User: Here is a minibinder designed against an exopolyphosphatase-like protein from the Bacteroidota/Chlorobiota group. How does it sit?

Target: MTDTGSFKFDRTDKETHLITAELLEHGLEPYGIYSEVYNKATIGKLHLLGRFLENIELFNDDKTAYSVMLQKDFEETGTDEYAIEGFSTHLMSLSTVVLAIVFTETKRGVKLSFRSKGSIKSNQLAAEFGGGGHQNAAGSFIFGGNIKTVINEVKKASEKYIK

Starting design: SLEALAEIAKRISKAPNVEEARRMANAILRVGNKLIFKEEEEGGKDPDLAELIDKVGLLYIIAKAELDKWEAEERKRNGENN

Predicted starting complex, target first:
């Protein structure tokens, strides 16, 4: 039996209850305050997004887009890997793009996120790298490796999925 | 098991073709991916799981090095037939 949450939050739980009660007395939504307490990445997330957008690369006649997040990007913006959730929608918003790939550097290796449109089987592409998921939303993890080498290998493997 | 994965890694150099060599390395990587996804699902609080992930990750790094050697030897043979 794991008892992981209660010891970490004994003091925090009490403070959270007190703050929540005060906000409710003033007619404020506690969900917004809860997010601010546990996710302080408002400006840092925007700076991280700026780096993500600057790093966008297109290939395969602009049908495939990717971007890269390095460990230093999270460190320098005060964010973590969870802050990049939803960033792939920016790649998919490009009218020519049918496959989007997000590369995230970690201590153990490189995390891969695949998103695609229509019948493009991103789950099969992910499976080539040990992962899986849904047809249009899949992921993989590659242990070790140089980030640039991983990017090149994945770009090459992706080509057969695009017509 | 780690022992089965280690045996797969040792056999990559003896694969009959590059597709089989890649499939053998990818078998190790698939196990690693399942463990990574499990760790994320559980919130990263199991040190035994973290140690297992590190061991499987190391086996994959070894397997990848063997695959790279296999592919390099293939290029030499093809280049000598030019």
């Amino acid at each position: 039996m794991t008892d992981t949450g209660s010891f970490k939050f004994d003091r925090t739980d009490k403070e959270t209850h007190l703050i929540t009660a005060e906000l409710l007395e003033h007619g404020l939504e506690p969900y917004g305050i809860y997010s601010e307490v546990y996710n302080k990445a408002t400006i840092g997330k925007l700076h991280l997004l700026g780096r993500f957008l600057e790093n966008i690369e297109l290939f395969n006649d602009d049908k495939t887009a990717y971007s890269v997040m390095l460990q230093k990007d999270f460190e320098e913006t005060g964010t973590d890997e969870y802050a990049i959730e939803g960033f792939s929608t920016h790649l998919m918003s490009l009218s020519t793009v049918v496959l989007a790939i997000v590369f995230t550097e970690t201590k153990r290796g490189v995390k891969l996120s695949f998103r695609s449109k229509g019948s493009i089987k991103s789950n099969q592409l992910a499976a080539e790298f040990g992962g899986g998921g849904h047809q249009n939303a899949a992921g993989s993890f590659i242990f070790g490796g140089n980030i640039k080498t991983v990017i090149n290998e994945v770009k090459k493997a992706s080509e057969k999925y695009i017509k | 098991s780690l022992e089965a994965l280690a045996e797969i890694a040792k056999r990559i150099s003896k694969a009959p073709n590059v597709e089989e060599a890649r499939r053998m390395a990818n078998a190790i990587l698939r196990v690693g991916n399942k463990l990574i996804f499990k760790e994320e699902e559980e919130g990263g609080k199991d040190p035994d799981l973290a140690e297992l992930i590190d061991k499987v990750g190391l086996l994959y790094i070894i397997a990848k090095a063997e695959l790279d050697k296999w592919e390099a030897e293939e290029r030499k043979r093809n280049g000598e037939n030019n």

Model: Its second and third helices lie against the target's Phe129–Gly131 stretch and the strand carrying Phe141 and Phe143. Salt bridges reach the target's Arg108, Lys111 and Glu153. Every structure and effect described here is computed rather than measured. Each variant is compared with its parent, the best design so far.

User: The binder's Leu29 packs against the target's Phe129, Gly130 and Phe143, while its Glu39 and Glu40 pair with Arg108 and Lys111. Would you keep L29Y/E39R/E40K or drop it?

Model: Drop it; predicted binding suffers greatly. No reliable pose emerges. The charge reversals may repel the target's basic residues, and tyrosine may crowd the site, but these effects can't be separated.

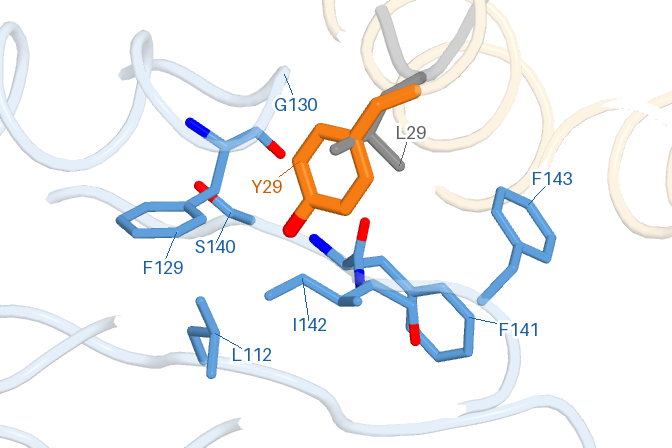
L29Y laid onto the parent's pose near Phe129 and Phe143, with the old side chain gray, the new one orange and target residues blue. Throughout, dashed lines are the polar contacts of just the one model drawn; the text follows the consensus of the predictions, so the two can differ.

User: Ile36 rests on the target's Phe141 and Phe143, Glu40 pairs with Lys111, and loop residue Lys45 has no steady contact. After I36V/E40D/K45P, does the binder attach better?

Model: No, it is predicted to attach far less well. Val36 and Asp40 keep those partners, but Asp40 also approaches the target's like-charged Glu81. The pose shifts, costing the binder Asn33's hydrogen bond to Phe129 and Lys64's salt bridge. Any of the mutations could contribute.

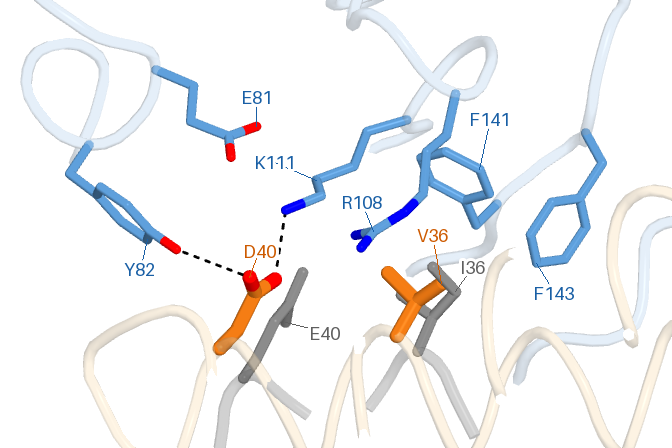
I36V and E40D with the target's Glu81, Lys111, Phe141 and Phe143.

User: Leu29 sits on the target's Phe129, Gly130 and Phe143, Ile53 on Arg108 and Phe143, and Lys64 pairs with Glu153. Is binding enhanced by L29I/I53R/K64Y?

Model: No, it is sharply diminished in the prediction, with no dependable pose. Arginine at 53 would face the target's positive Arg108, and tyrosine cannot form Lys64's salt bridge. Both are plausible costs.

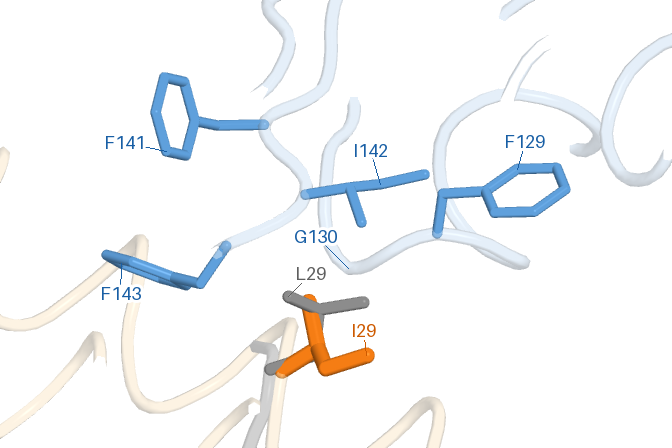
L29I laid onto the parent's pose near the target's Phe129 and Phe143.

User: Glu39, on the second helix, forms a salt bridge with the target's Arg108. What does E39D do to affinity?

Model: It leaves predicted affinity about the same, so the parent stays. The shorter aspartate only grazes Arg108, suggesting that a close pairing here is dispensable, at least while the negative charge remains.

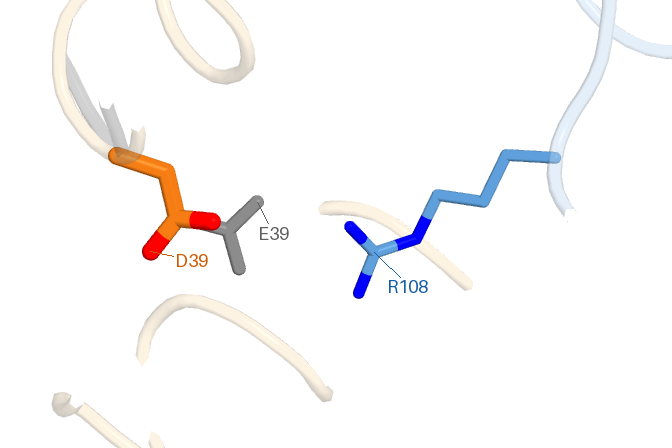
E39D beside the target's Arg108.

User: Arg30 lies against the target's Gly130, Ile53 against Arg108 and Phe143, and Lys64 pairs with Glu153. Any binding benefit from R30K/I53L/K64R?

Model: None; it's a predicted liability. Lys30 and Leu53 keep their contacts, but Arg64 lets go of Glu153, and the binder's Phe37 leaves Gly131. The lost salt bridge is a suspect, since keeping a charge need not preserve its geometry.

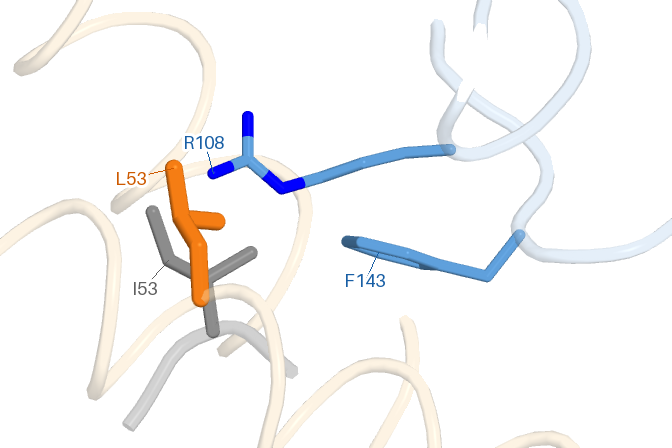
I53L with the target's Arg108 and Phe143.

User: On the third helix, Asp54 pairs with the target's Arg108, Ile61 covers Phe143 and Gly144, and Lys64 pairs with Glu153. Would D54S/I61Y/K64R outcompete the parent?

Model: No, it is expected to lose badly. None of the new side chains holds a steady contact. The binder's Phe37 picks up Gly139, but that apparently cannot replace the lost charge pairing and packing.

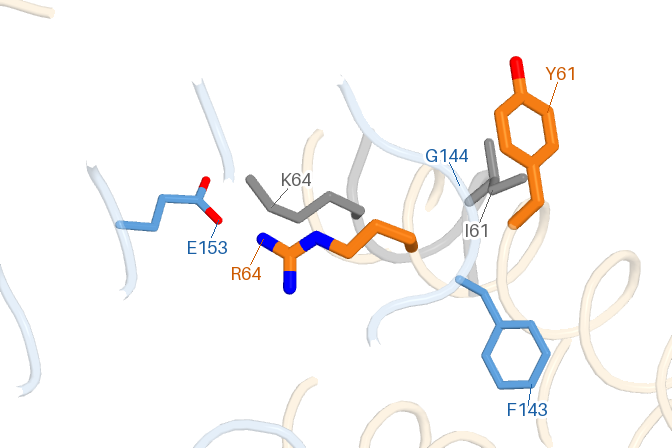
I61Y and K64R near the target's Phe143, Gly144 and Glu153.

User: Tyr60, on the same helix, packs against the target's Phe143. Keep Y60D or drop it?

Model: Drop it; modelled binding suffers severely, and the pose becomes uncertain. Aspartate removes an aromatic surface and puts a charge beside a nonpolar ring, probably a poor trade.

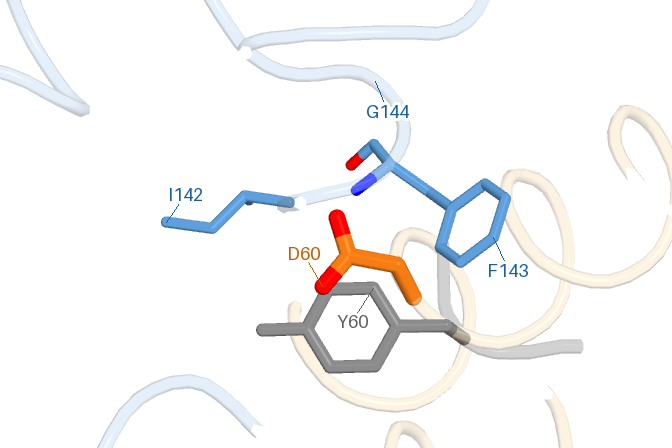
Y60D laid onto the parent's pose near the target's Ile142, Phe143 and Gly144.

User: Ala50, also on the third helix, only brushes the target's Arg108. Does the binder attach better after A50S?

Model: Yes, it is predicted to attach better, and this variant becomes the parent. Ser50 hydrogen-bonds to Arg108 through both backbone and side chain, although the binder's Phe37 slips off Gly131. A small hydroxyl seems to offer the arginine a partner without crowding it.

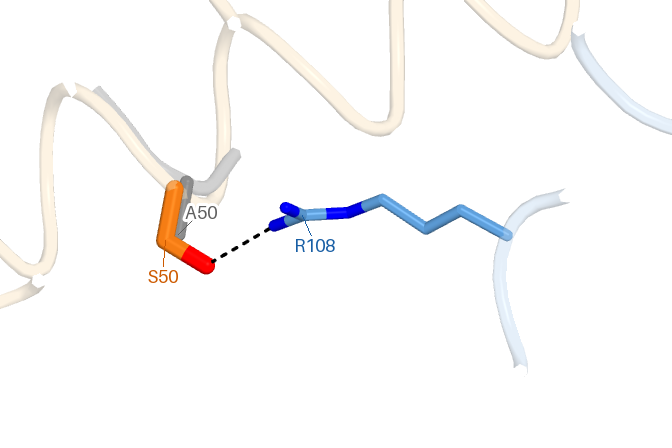
A50S beside the target's Arg108.

User: Ser50 now hydrogen-bonds to the target's Arg108. Is binding enhanced by S50Y?

Model: No, predicted binding is greatly diminished. Tyr50 hardly reaches Arg108, and the hydrogen bonds disappear. Tyrosine also has a hydroxyl, but probably carries it too far from the backbone.

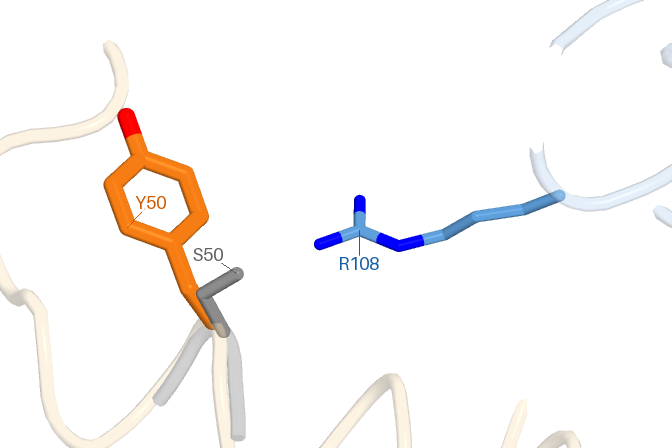
S50Y beside the target's Arg108.

User: Asn33, on the second helix, hydrogen-bonds to the backbone of the target's Phe129 and Phe141, nestling against Gly130, Gly131 and Ser140. What does N33D do to affinity?

Model: It reduces computed affinity drastically, leaving no trustworthy pose. Asparagine both donates and accepts hydrogen bonds, whereas charged aspartate only accepts them. The swap probably leaves a backbone carbonyl unsatisfied and buries a charge.

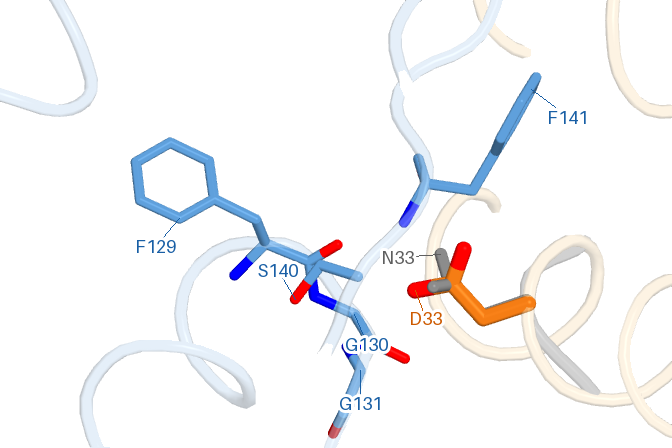
N33D laid onto the parent's pose among the target's Phe129, Gly130, Gly131, Ser140 and Phe141.

User: Leu29 and Ile53 both touch the target's Phe143, among other neighbors, and Glu39 pairs with Arg108. Any benefit from L29E/E39N/I53L?

Model: None; it's a heavy predicted liability, with no settled pose. Glutamate at 29 would bring charge into an aromatic patch, while asparagine at 39 removes charge near Arg108. Either could matter, and I53L isn't cleared.

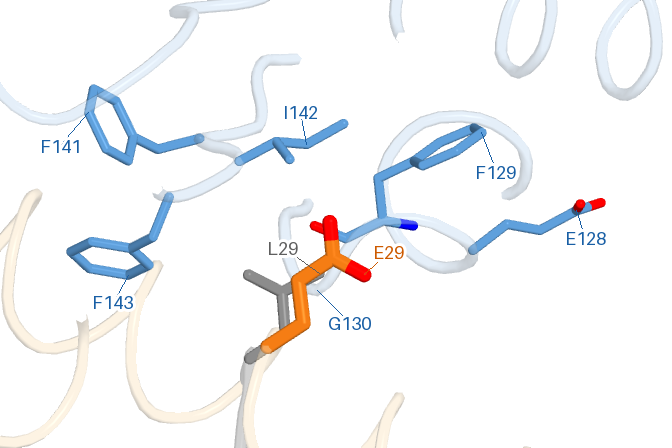
L29E laid onto the parent's pose near the target's Phe129 and Phe143.

User: Back to Glu39 and its salt bridge with the target's Arg108. Would E39V outcompete the parent?

Model: No, it is expected to lose by a wide margin. Val39 makes no lasting contact, though the binder's Phe37 gains Gly139. Since aspartate is tolerated, negative charge near Arg108 may matter more than a tight salt bridge.

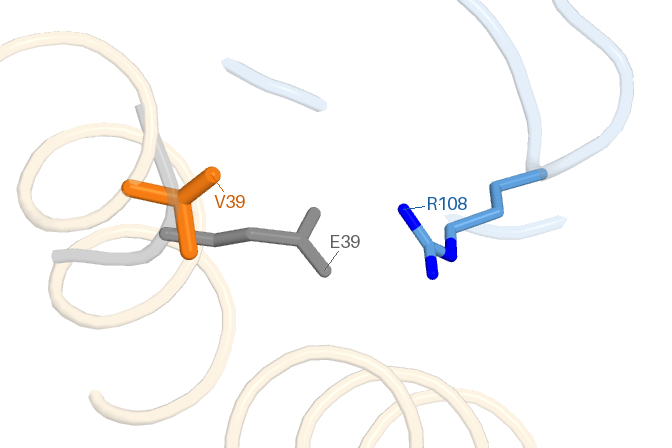
E39V near the target's Arg108.

User: Arg11 on the first helix and Trp70 on the third have no steady target contact. Asn26 on the second skims the target's Ala127–Gly130. Keep R11N/N26L/W70H or drop it?

Model: Drop it; predicted binding suffers greatly, and no convincing pose appears. The old contacts don't explain this. An effect on the binder's own fold is possible, but no single mutation can be blamed.

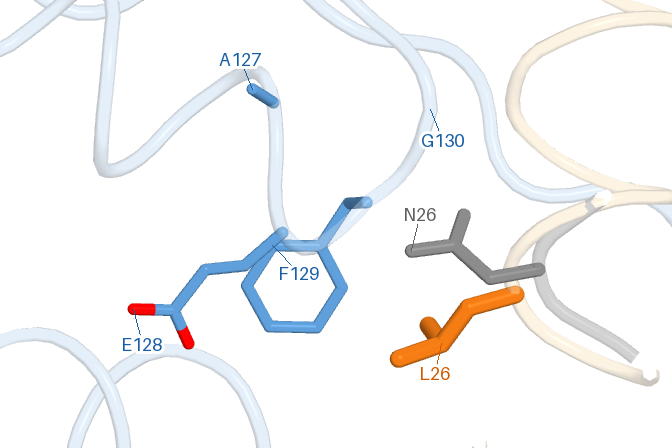
N26L laid onto the parent's pose beside the target's Ala127–Gly130.

User: Take Trp70 alone, which stays clear of the target. Does the binder attach better after W70R?

Model: No, it attaches less well in the prediction. Arg70 makes no steady contact either, so the cause is unclear. Tryptophan may help support the helical bundle.

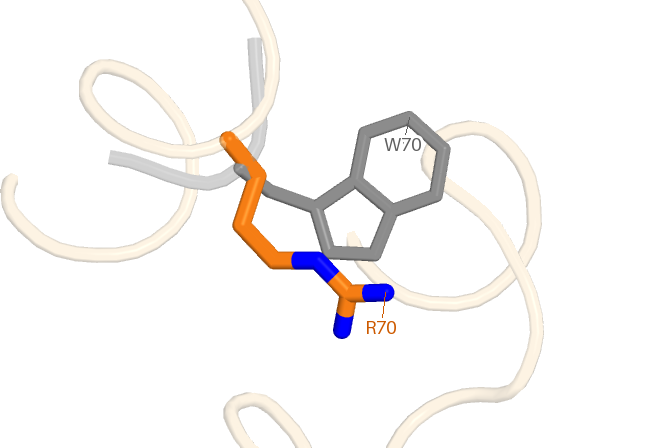
W70R with the parent laid onto the new pose and no target residue close enough to draw.

User: Asp54, a helical turn from Ser50, pairs with the target's Arg108. Is binding enhanced by D54Y?

Model: No, modelled binding is much diminished. Tyr54 finds no steady partner, the binder's Ser50 loses its hydrogen bonds to Arg108, and its Asn33 leaves Ser140. Asp54 may hold the arginine where Ser50 can reach it.

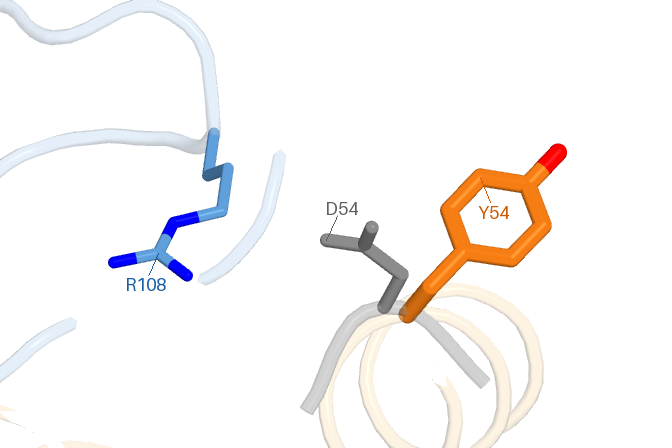
D54Y near the target's Arg108.

User: Asn33 bonds to the target's backbone, Ile53 packs on Arg108 and Phe143, and Lys64 pairs with Glu153. What does N33D/I53Y/K64R do to affinity?

Model: It reduces predicted affinity steeply, with no credible pose. N33D does that alone, so we learn little about the other mutations except that they don't rescue it.

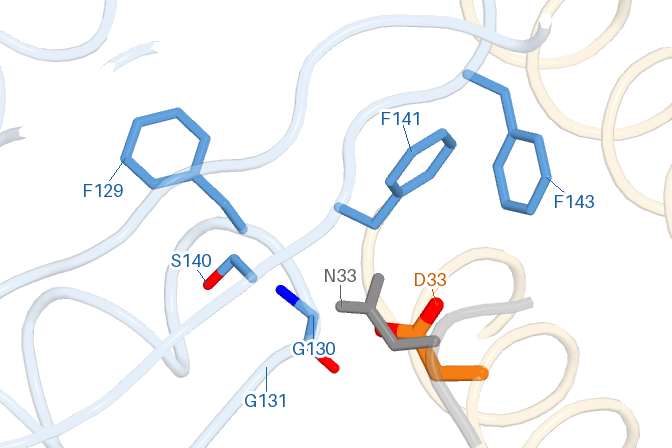
N33D laid onto the parent's pose near the target's Phe129, Ser140 and Phe141.

User: Tyr60 rests against the target's Phe143. Any binding benefit from Y60W?

Model: None; it's a predicted liability. Trp60 still packs on Phe143 and the binder's Phe37 gains Gly139, but its Leu29 loses Phe143. The larger ring may disturb the shared packing. Together with Y60D, this suggests that both nonpolar surface and size matter here.

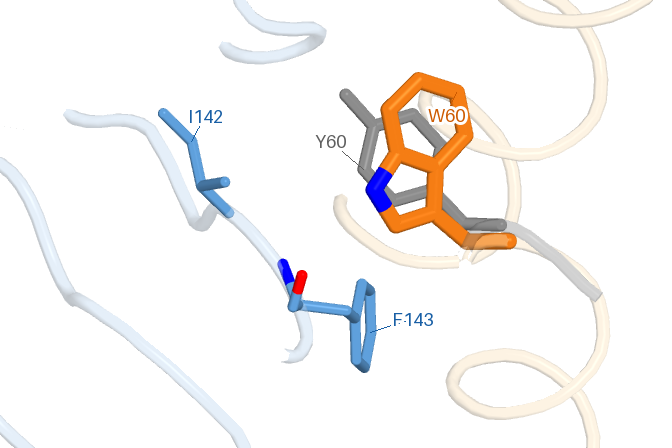
Y60W with the target's Ile142 and Phe143.

User: Ser13 in a loop and Ile62 on the third helix have no steady target contact, and Asn26 skims the target's Ala127–Gly130. Would S13P/N26L/I62Q outcompete the parent?

Model: Yes, the prediction is that it would, making it the new parent. Leu26 packs against Phe129, and the binder's Ile61 settles against Phe143, although its Asp68 nears the target's like-charged Glu153. Pro13 and Gln62 stay off the interface.

Leucine suits an aromatic neighbor, but it can't take sole credit, because the other mutations may affect the fold. N26L also appears in the much poorer R11N/N26L/W70H variant, so its companions evidently matter.

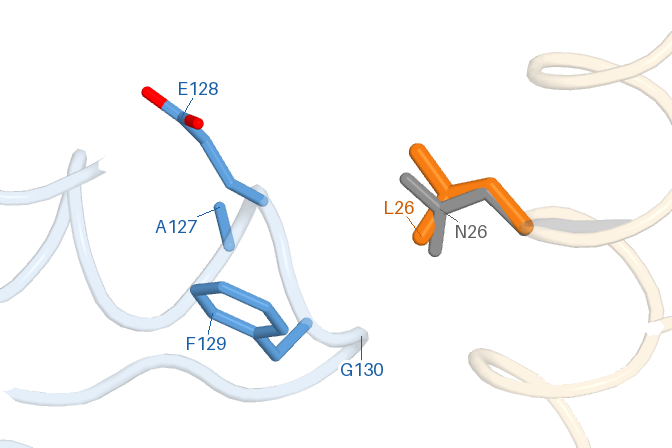
N26L beside the target's Ala127, Glu128, Phe129 and Gly130.

User: Which design is best overall?

Model: That last variant, which carries S13P/N26L/A50S/I62Q. Its predicted binding is far better than the starting design's, and its modelled interface is confident.

Final design: SLEALAEIAKRIPKAPNVEEARRMALAILRVGNKLIFKEEEEGGKDPDLSELIDKVGLLYIQAKAELDKWEAEERKRNGENN

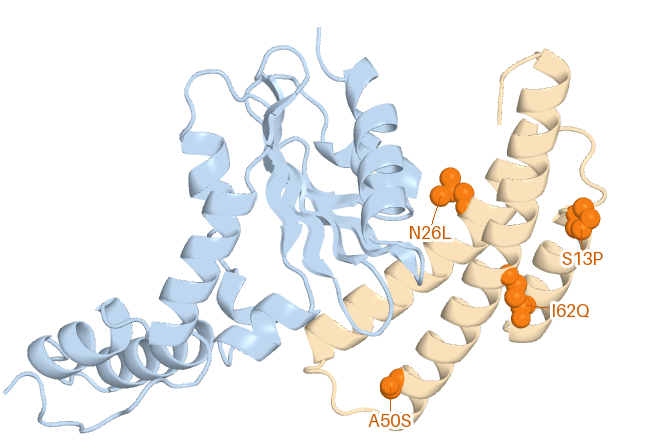
The final complex, with the target pale blue, the binder pale orange and the side chains that differ from the start as orange spheres.

User: So what does this target want from a binder?

Model: The predictions favor asparagine at binder position 33, bonding to the backbone of the target's Phe129 and Phe141. Around it they favor well-fitted nonpolar side chains: leucines at 26 and 29 against Phe129, and Ile36, Ile53, Tyr60 and Ile61 around Phe143. Of these packing positions, only 60 is tested alone, and tyrosine beats both aspartate and tryptophan there.

For the target's Arg108, they favor an acidic residue at 39, aspartate at 54 and a small hydrogen-bonding serine at 50. The binder's Glu40 and Lys64 complement the target's Lys111 and Glu153, though that evidence comes from combined mutations.

They argue against aspartate at 33, charge in the aromatic patch, bulky rings at 50 or 54, and removing acids near Arg108. They also favor keeping Trp70, even though it makes no steady contact with the target.